# Designing a nanobody against ribonuclease P protein component 4

The target is ribonuclease P protein component 4 from Candidatus Woesearchaeota.

Target sequence: MNYHGVMRRKQKAVFRIIAKSRVNRLFSLAGEVASADLRLADLYVGRALKVAQKFNIQLTSPQKRLYCKHCHSFMLPSVSARIRLQHGKVVYFCKRCRHMMRIPYIKPRTEN

Starting nanobody, numbered sequentially along the chain: EVQLVESGGGLVQAGGSLRLSCVASGITLSNYIPAWYRQPPGNERDWVATISGSSTRYADSVKGRFTVSRDNAKNTLYLQMNSLEPEDTATYYCWDEAENIWGQGTLVTVSS

Predicted complex (target, then binder):
Amino acid sequence: MNYHGVMRRKQKAVFRIIAKSRVNRLFSLAGEVASADLRLADLYVGRALKVAQKFNIQLTSPQKRLYCKHCHSFMLPSVSARIRLQHGKVVYFCKRCRHMMRIPYIKPRTEN
Amino acid sequence: EVQLVESGGGLVQAGGSLRLSCVASGITLSNYIPAWYRQPPGNERDWVATISGSSTRYADSVKGRFTVSRDNAKNTLYLQMNSLEPEDTATYYCWDEAENIWGQGTLVTVSS
């Protein structure tokens, strides 16, 4: 490989740092606009996923819970997703593609 | 640690009002989709209201009577409940989708 291989590795590391910040911002924007403009929230998610894939960015658990793993729709309660508690798990049902995500139920610590 | 703590529940006569609060710690509510759910005695937990940015959405059964809001400076979610009816009797929970965390709940009892 020519000099581009060496420069690509160093610049790829810098670009991954920038890309992670962009992914975080895109998910934040999706959450902010979701109730007002769900289509825009979906576009932000789609863009974030493409950036994450391109730069091999691992999404955080909070980010992973915000969209349907199958169709990538932003999961907005009652509109694009139905959320239920069943058998100690939170069940997310995507209304667009009918995919289900089951996540362990997290109970708060008892105060007093 | 991440925690949601609801308060403001109690016994109220039909036609009355209550204001519920949910104080978050360990997360910032302004960038997530906080929501109110309620669980009537002997029933499943049902979605009530969601706020994202400055936009709100409500279950049909509470539209025009309940108002969700938040105070980002206090990291607190509110539910103003007016014109309460006996069927509004439930334990009310706040929930954050991104962190998949529920509060402990606050009981609202509406007597006829």
């Amino acid at each position: 490989m020519n000099y581009h291989g060496v420069m690509r590795r160093k610049q790829k590391a810098v670009f991954r740092i920038i890309a992670k910040s962009r992914v975080n911002r895109l998910f934040s924007l999706a959450g902010e606009v979701a109730s007002a403009d769900l289509r825009l929230a979906d576009l932000y998610v789609g863009r974030a996923l493409k950036v994450a894939q391109k730069f091999n960015i691992q999404l955080t658990s909070p980010q992973k819970r915000l969209y349907c793993k199958h169709c990538h729709s932003f999961m907005l309660p009652s509109v694009s997703a139905r959320i239920r508690l069943q058998h100690g798990k939170v069940v997310y049902f995507c209304k667009r593609c009918r995919h289900m995500m089951r996540i362990p139920y997290i109970k708060p610590r008892t105060e007093n | 640690e991440v925690q949601l703590v609801e308060s403001g529940g109690g016994l109220v006569q039909a036609g009355g009002s209550l204001r519920l609060s949910c104080v978050a710690s360990g997360i910032t509510l302004s960038n997530y989709i906080p929501a109110w759910y309620r669980q009537p005695p002997g029933n499943e937990r049902d979605w009530v209201a969601t706020i994202s940015g400055s936009s709100t959405r409500y279950a049909d059964s509470v539209k025009g009577r309940f108002t969700v809001s938040r105070d980002n400076a206090k990291n607190t979610l509110y539910l103003q409940m007016n014109s309460l009816e006996p069927e509004d009797t439930a334990t009310y929970y706040c929930w954050d989708e991104a962190e998949n965390i529920w509060g402990q709940g606050t009981l609202v009892t509406v007597s006829s």

All structures and binding effects here are model predictions, and experiments might show something different.

## Round 1: A98W

What does A98W, in the binder's CDR3, do to the starting design, our initial reference?

Result: The mutant is expected to be a much weaker binder. A98 lies against target P62 and L66, and its backbone hydrogen-bonds to target R65. With tryptophan, no reliable complex emerges, which suggests too little room for the ring.

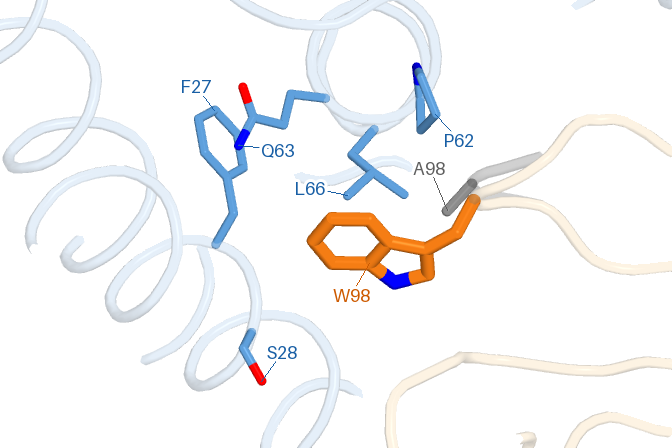
A98W beside target P62, Q63 and L66, with the old side chain gray, the new one orange and target residues blue. Each close-up shows one of several predicted models, with close polar atoms joined by dashes; some don't hold up in repeat predictions, and the text doesn't count them.

## Round 2: I33Y/A98Y

What if I33Y/A98Y puts tyrosines in both CDR1 and CDR3?

Result: The pair is predicted to destabilize the complex severely. I33 rests on target G31 and F74, and A98 on target P62 and L66, but the mutant cannot be placed with confidence. Either ring could be crowding its site.

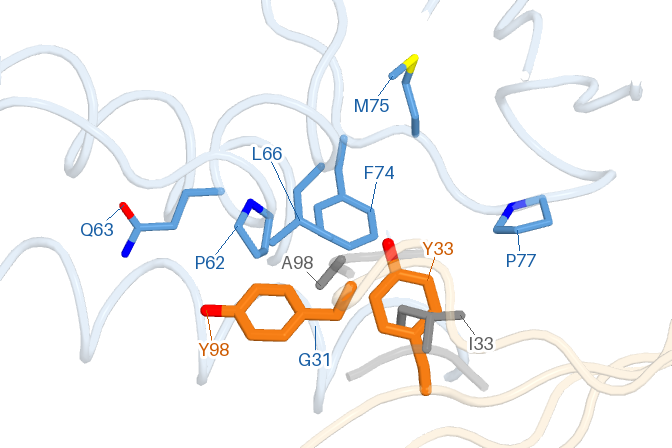
I33Y/A98Y with target G31, P62, L66 and F74.

## Round 3: E97Q/N100G

How does the binder respond to E97Q/N100G in CDR3?

Result: It is expected to be a stronger binder and becomes the reference. E97 packs against target L66 and Y92. Q97 keeps the L66 contact, hydrogen-bonds to the backbone of target R65 and M75, and bonds to target Y92 through its own backbone. An amide can donate hydrogen bonds where a carboxylate cannot, which may help here.

G100 only grazes the target, giving up N100's packing on target R65 and V90 and its bond to the backbone of target P104. Neither mutation is tested alone, so the credit belongs to the pair.

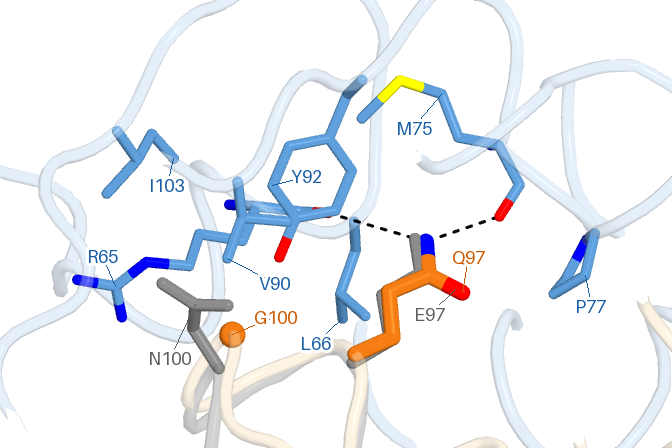
E97Q/N100G with target R65, L66, M75, V90 and Y92.

## Round 4: I33V

What comes of shortening a CDR1 side chain with I33V?

Result: I33V is predicted to stabilize the complex and is carried forward. In the reference, I33 touches target F74 and L76, whereas valine touches target G31 and F74. Binder Y32 now reaches target L66, and binder S52 gains a hydrogen bond to target S35. The smaller residue may let the neighboring loops settle more snugly.

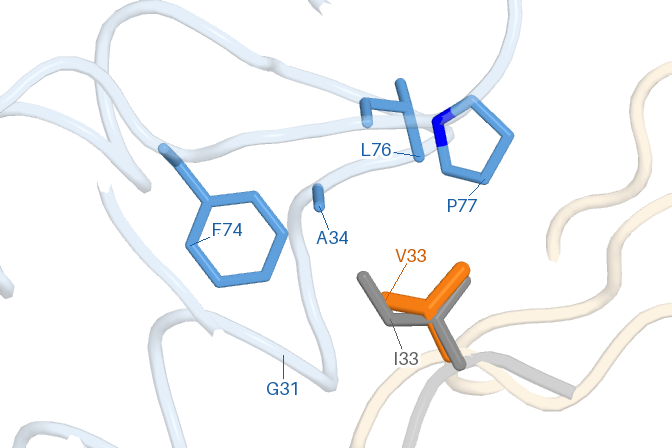
I33V with target G31, F74 and L76.

## Round 5: V33Y

How does tyrosine fare at that position on its own, as V33Y?

Result: This variant is expected to be a far weaker binder. Tyrosine keeps target F74 and trades target G31 for L76. In CDR2, binder S52 and G53 lose their bonds to the backbone of target S35 and E32, and binder S55 leaves target A36. The ring probably props that loop away from the target.

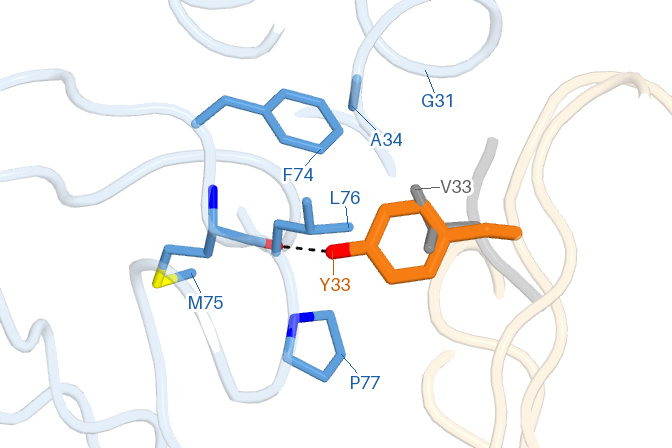
V33Y with target G31, F74 and L76.

## Round 6: A98S/E99D

What happens with two conservative CDR3 mutations, A98S/E99D?

Result: Together they are predicted to destabilize the complex greatly. Serine still touches target P62 but lacks alanine's backbone bond to target R65. Position 99 hardly meets the target with either acid. Binder I101 and W102 also lose a contact with target P108 and a bond to target Y105, respectively. The loop may shift, though we cannot tell which mutation moves it.

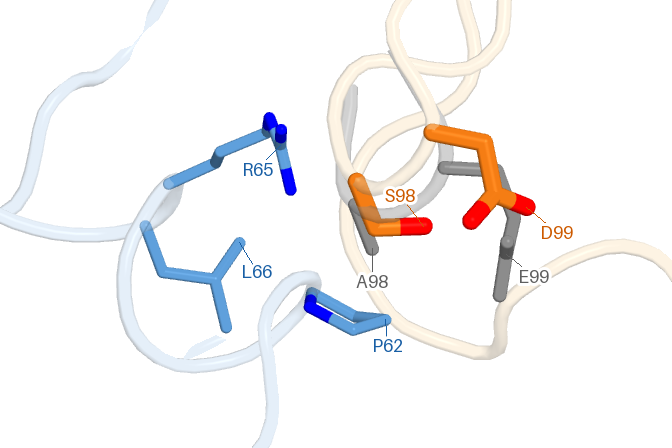
A98S/E99D with target P62, R65 and L66.

## Round 7: Y32T/W95D

What follows when Y32T/W95D replaces an aromatic residue in both CDR1 and CDR3?

Result: We get what is expected to be a much weaker binder. Y32 covers target L66, and W95 covers target I83, V90 and Y92. The mutant has no dependable binding geometry, plausibly because small polar residues suit these nonpolar surfaces poorly. Their separate effects are unknown.

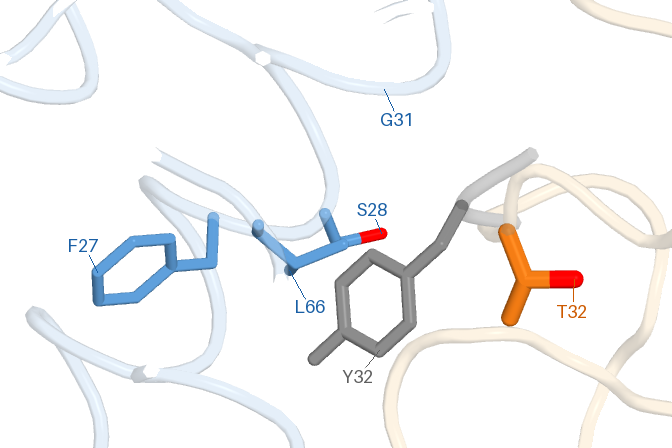
Y32T with target F27, S28, G31 and L66.

## Round 8: R57N/G100V

What does R57N/G100V, spanning CDR2 and CDR3, do?

Result: It is predicted to destabilize the complex. R57 bonds to the backbone of target S35 and lies along target L76 and V79, while the shorter asparagine manages only a bond to S35. V100 adds packing on target R65, V90 and I103, but binder W102 loses its bond to target Y105. Either arginine's reach or glycine's flexibility may be missed.

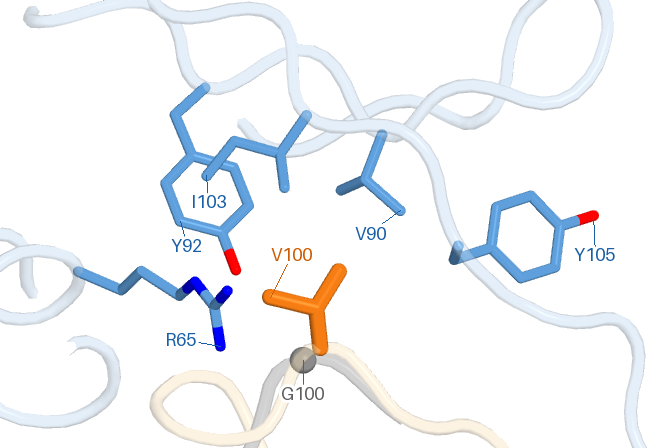
G100V with target R65, V90 and I103.

## Round 9: S30N

Does S30N in CDR1 matter?

Result: It is predicted to leave the stability of the complex about the same, and the reference stays. Neither residue makes lasting contact with the target. Binder R45 gains a backbone bond to target R84, while binder S52 loses one bond to target S35, so that bond alone seems not to be decisive.

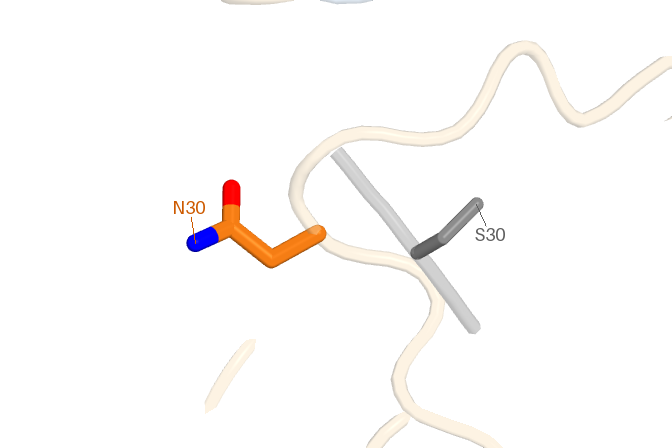
S30N, with no target residue near enough to draw.

## Round 10: A98T/I101H

How does CDR3 take A98T/I101H?

Result: A large destabilization of the complex is predicted. Threonine keeps target P62, but the backbone bond at 98 switches from target R65 to Y92. Histidine touches target I106, where isoleucine touches P108. Binder W95 loses target V90, and binder Q97 loses its bond to target Y92. The loop appears to be reseated less favorably, through either mutation or both.

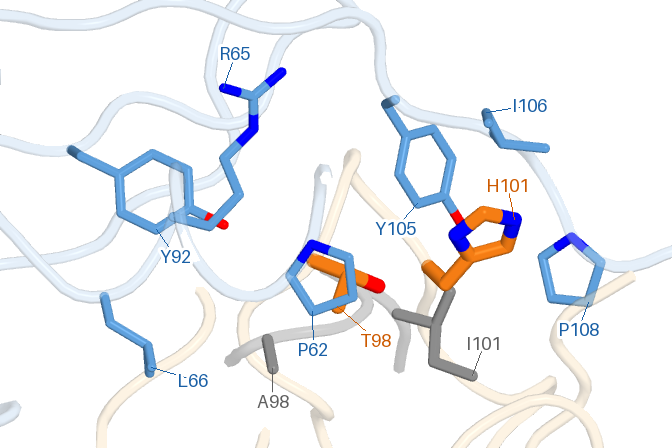
A98T/I101H with target P62, R65, Y92, I106 and P108.

## Round 11: A98L

What about an aliphatic residue at 98, with A98L?

Result: The leucine variant is expected to be a far weaker binder. Alanine's contacts with target P62 and R65 give way to an uncertain arrangement. As with tryptophan, crowding is a likely cause, although size would hardly explain round 6, where serine arrives with a second mutation.

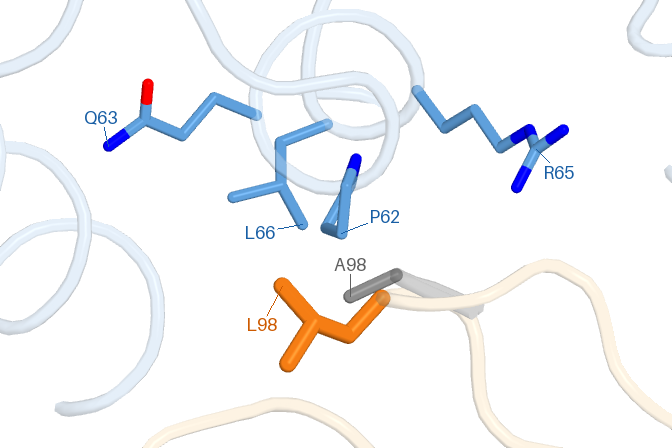
A98L with target P62, Q63, R65 and L66.

## Round 12: S52Y

What does S52Y in CDR2 bring?

Result: It is predicted to destabilize the complex heavily. S52 hydrogen-bonds to the backbone of target G31, E32 and S35, at the end of a helix. With tyrosine, no convincing complex forms in the model, probably because its hydroxyl sits on a ring too large for this niche.

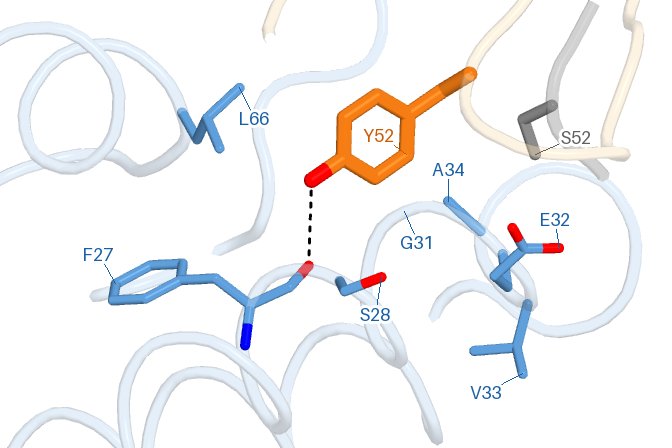
S52Y with target G31, E32, V33 and A34.

## Round 13: Y32F/G100Y

What if Y32F/G100Y removes a hydroxyl in CDR1 and adds a ring in CDR3?

Result: The mutant is expected to be a much weaker binder. F32 keeps target L66 and adds P62, and Y100 packs on target R65 and I103, where glycine offers little. Yet binder I101 leaves target P108, and binder W102 loses its bond to target Y105, as in round 8. A bulky residue at 100 may displace the end of CDR3, but neither round isolates it.

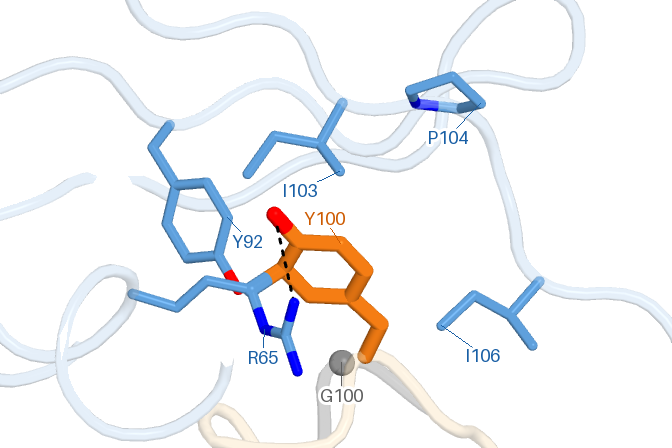
G100Y with target R65, Y92 and I103.

## Round 14: S52I

How does isoleucine compare with serine in CDR2, as S52I?

Result: S52I is predicted to destabilize the complex sharply. Serine's bonds to target G31, E32 and S35 are replaced by no well-defined interface. Isoleucine is bulkier and has no hydroxyl, so, together with tyrosine, it points to a need for a small hydrogen-bonding residue.

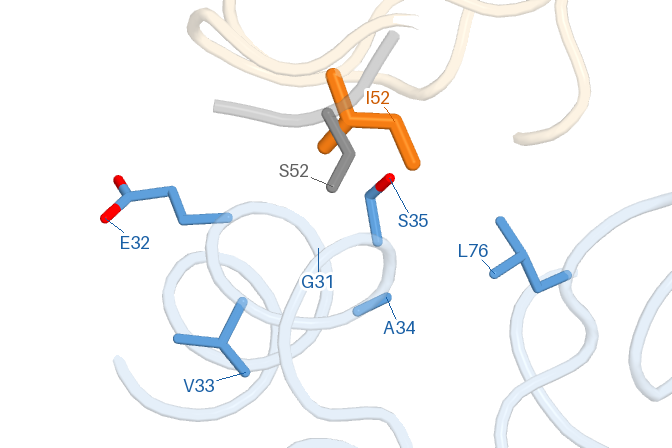
S52I with target G31, E32 and S35.

## Round 15: S55K

What is the effect of a positive charge in CDR2, from S55K?

Result: This design is expected to be a weaker binder. Lysine touches target S35 and A36 just as serine does, while binder S52 loses one bond to target S35. That loss also occurs in round 9, so the contacts explain little.

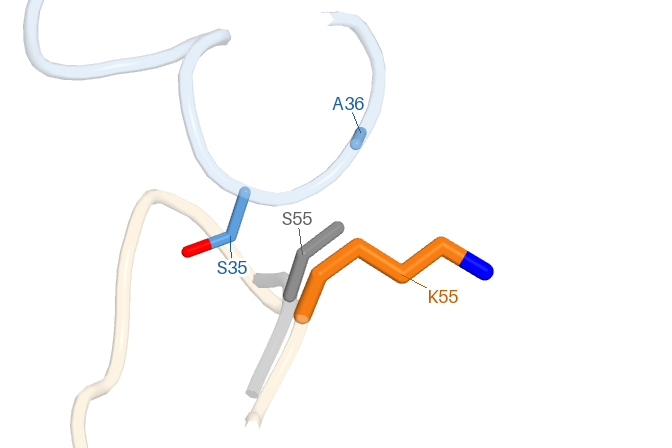
S55K with target S35 and A36.

## Round 16: G53Y

What happens when the CDR2 glycine gains a ring, in G53Y?

Result: The mutation is predicted to destabilize the complex by a wide margin. G53 makes a backbone-to-backbone hydrogen bond with target E32. Tyrosine merely leans on that residue, and binder S52 loses both bonds to target S35. Glycine may permit a turn or close approach that tyrosine cannot.

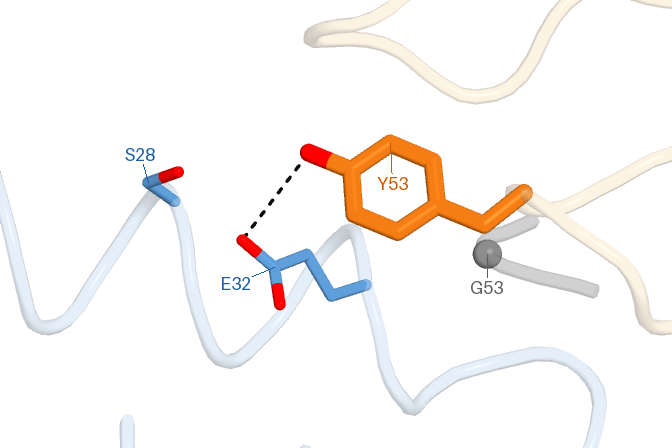
G53Y with target S28 and E32.

## Round 17: P34V

What does replacing the CDR1 proline do, in P34V?

Result: The variant is expected to be a stronger binder and becomes the reference. Neither residue touches the target steadily, but neighboring binder V33 gains target P77, while binder Q97 loses its bond to target Y92. The benefit is presumably indirect, perhaps because removing proline's ring relaxes the backbone.

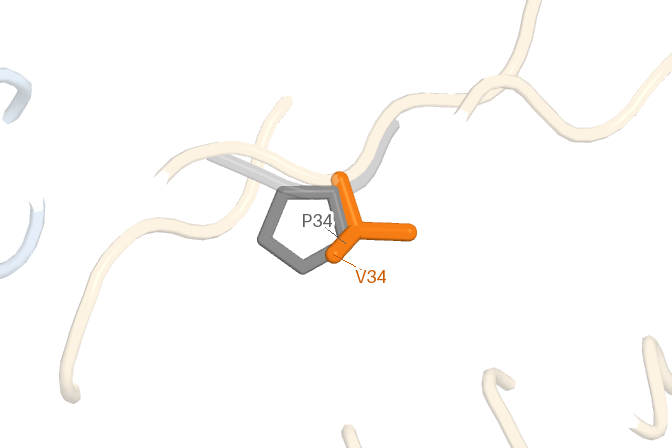
P34V, with no target residue close enough to show.

## Round 18: S55R

How does arginine do in CDR2, with S55R?

Result: It is predicted to destabilize the complex. Contacts with target S35 and A36 persist and offer no explanation. Since lysine behaves similarly, a long, positive side chain may be unfavorable against this arginine- and lysine-rich target.

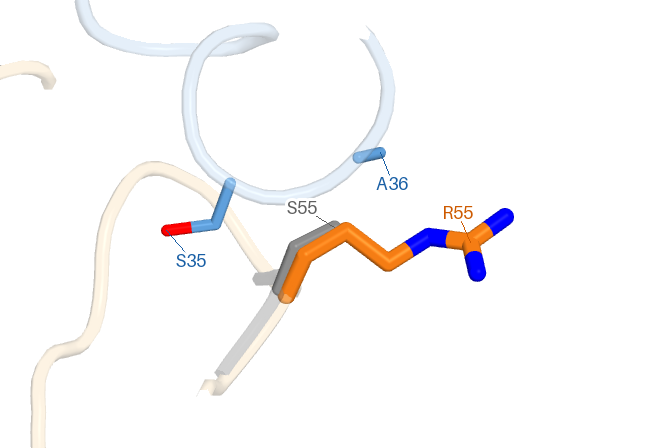
S55R with target S35 and A36.

## Round 19: G53P

What does proline do to CDR2, in G53P?

Result: The mutant is expected to be a far weaker binder. Glycine now only brushes target G31 and E32, and proline brushes E32. However, binder S52 loses its bonds to the backbone of target G31 and S35, and binder W47 leaves target P77. As with tyrosine, the loop seems to need glycine's conformational freedom.

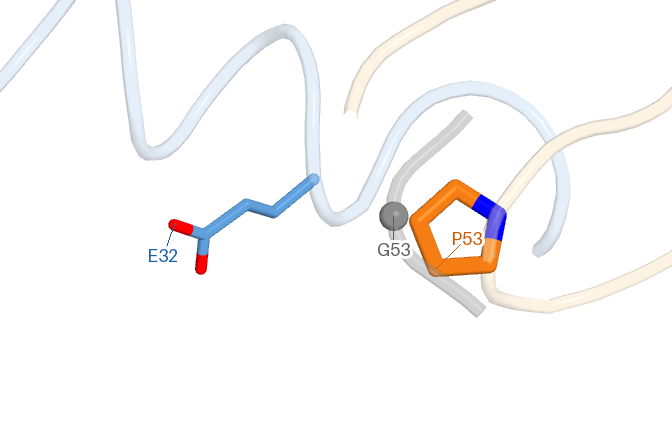
G53P with target E32.

## The resulting design

The best design comes from round 17 and carries I33V/P34V/E97Q/N100G. It is expected to be a much stronger binder than the start, and its interface is modelled with confidence.

Final sequence: EVQLVESGGGLVQAGGSLRLSCVASGITLSNYVVAWYRQPPGNERDWVATISGSSTRYADSVKGRFTVSRDNAKNTLYLQMNSLEPEDTATYYCWDQAEGIWGQGTLVTVSS

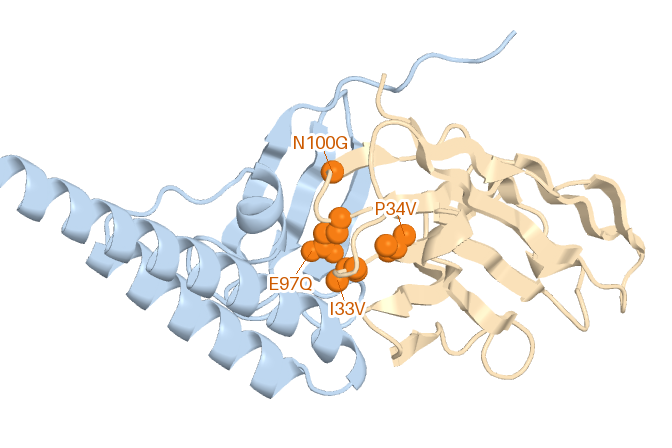
The whole final complex, with the target pale blue, the binder pale orange and side chains that differ from the start as orange spheres.

## What does this target want?

At the target helix spanning G31 to A36, the predictions favor small binder residues: serine at 52 for backbone hydrogen bonds, glycine at 53, and serine over lysine or arginine at 55. In CDR1, they favor valine at 33, against target F74 and P77, and valine over proline at 34.

In CDR3, they favor alanine at 98, beside target P62 and R65. They also favor glutamine at 97, bonding to the backbone of target R65 and M75, paired with glycine at 100.

Binder Y32 on target L66, R57 along target L76 and V79, and W95 on target I83, V90 and Y92 look worth keeping, though each is changed only in a pair. The framework adds untested contacts: E44 forms a salt bridge with target R84, W47 rests on target P77 and S78, and W102 meets target Y105.

Above all, the predictions argue against added bulk at binder positions 33, 52, 53 and 98, and against proline at 53.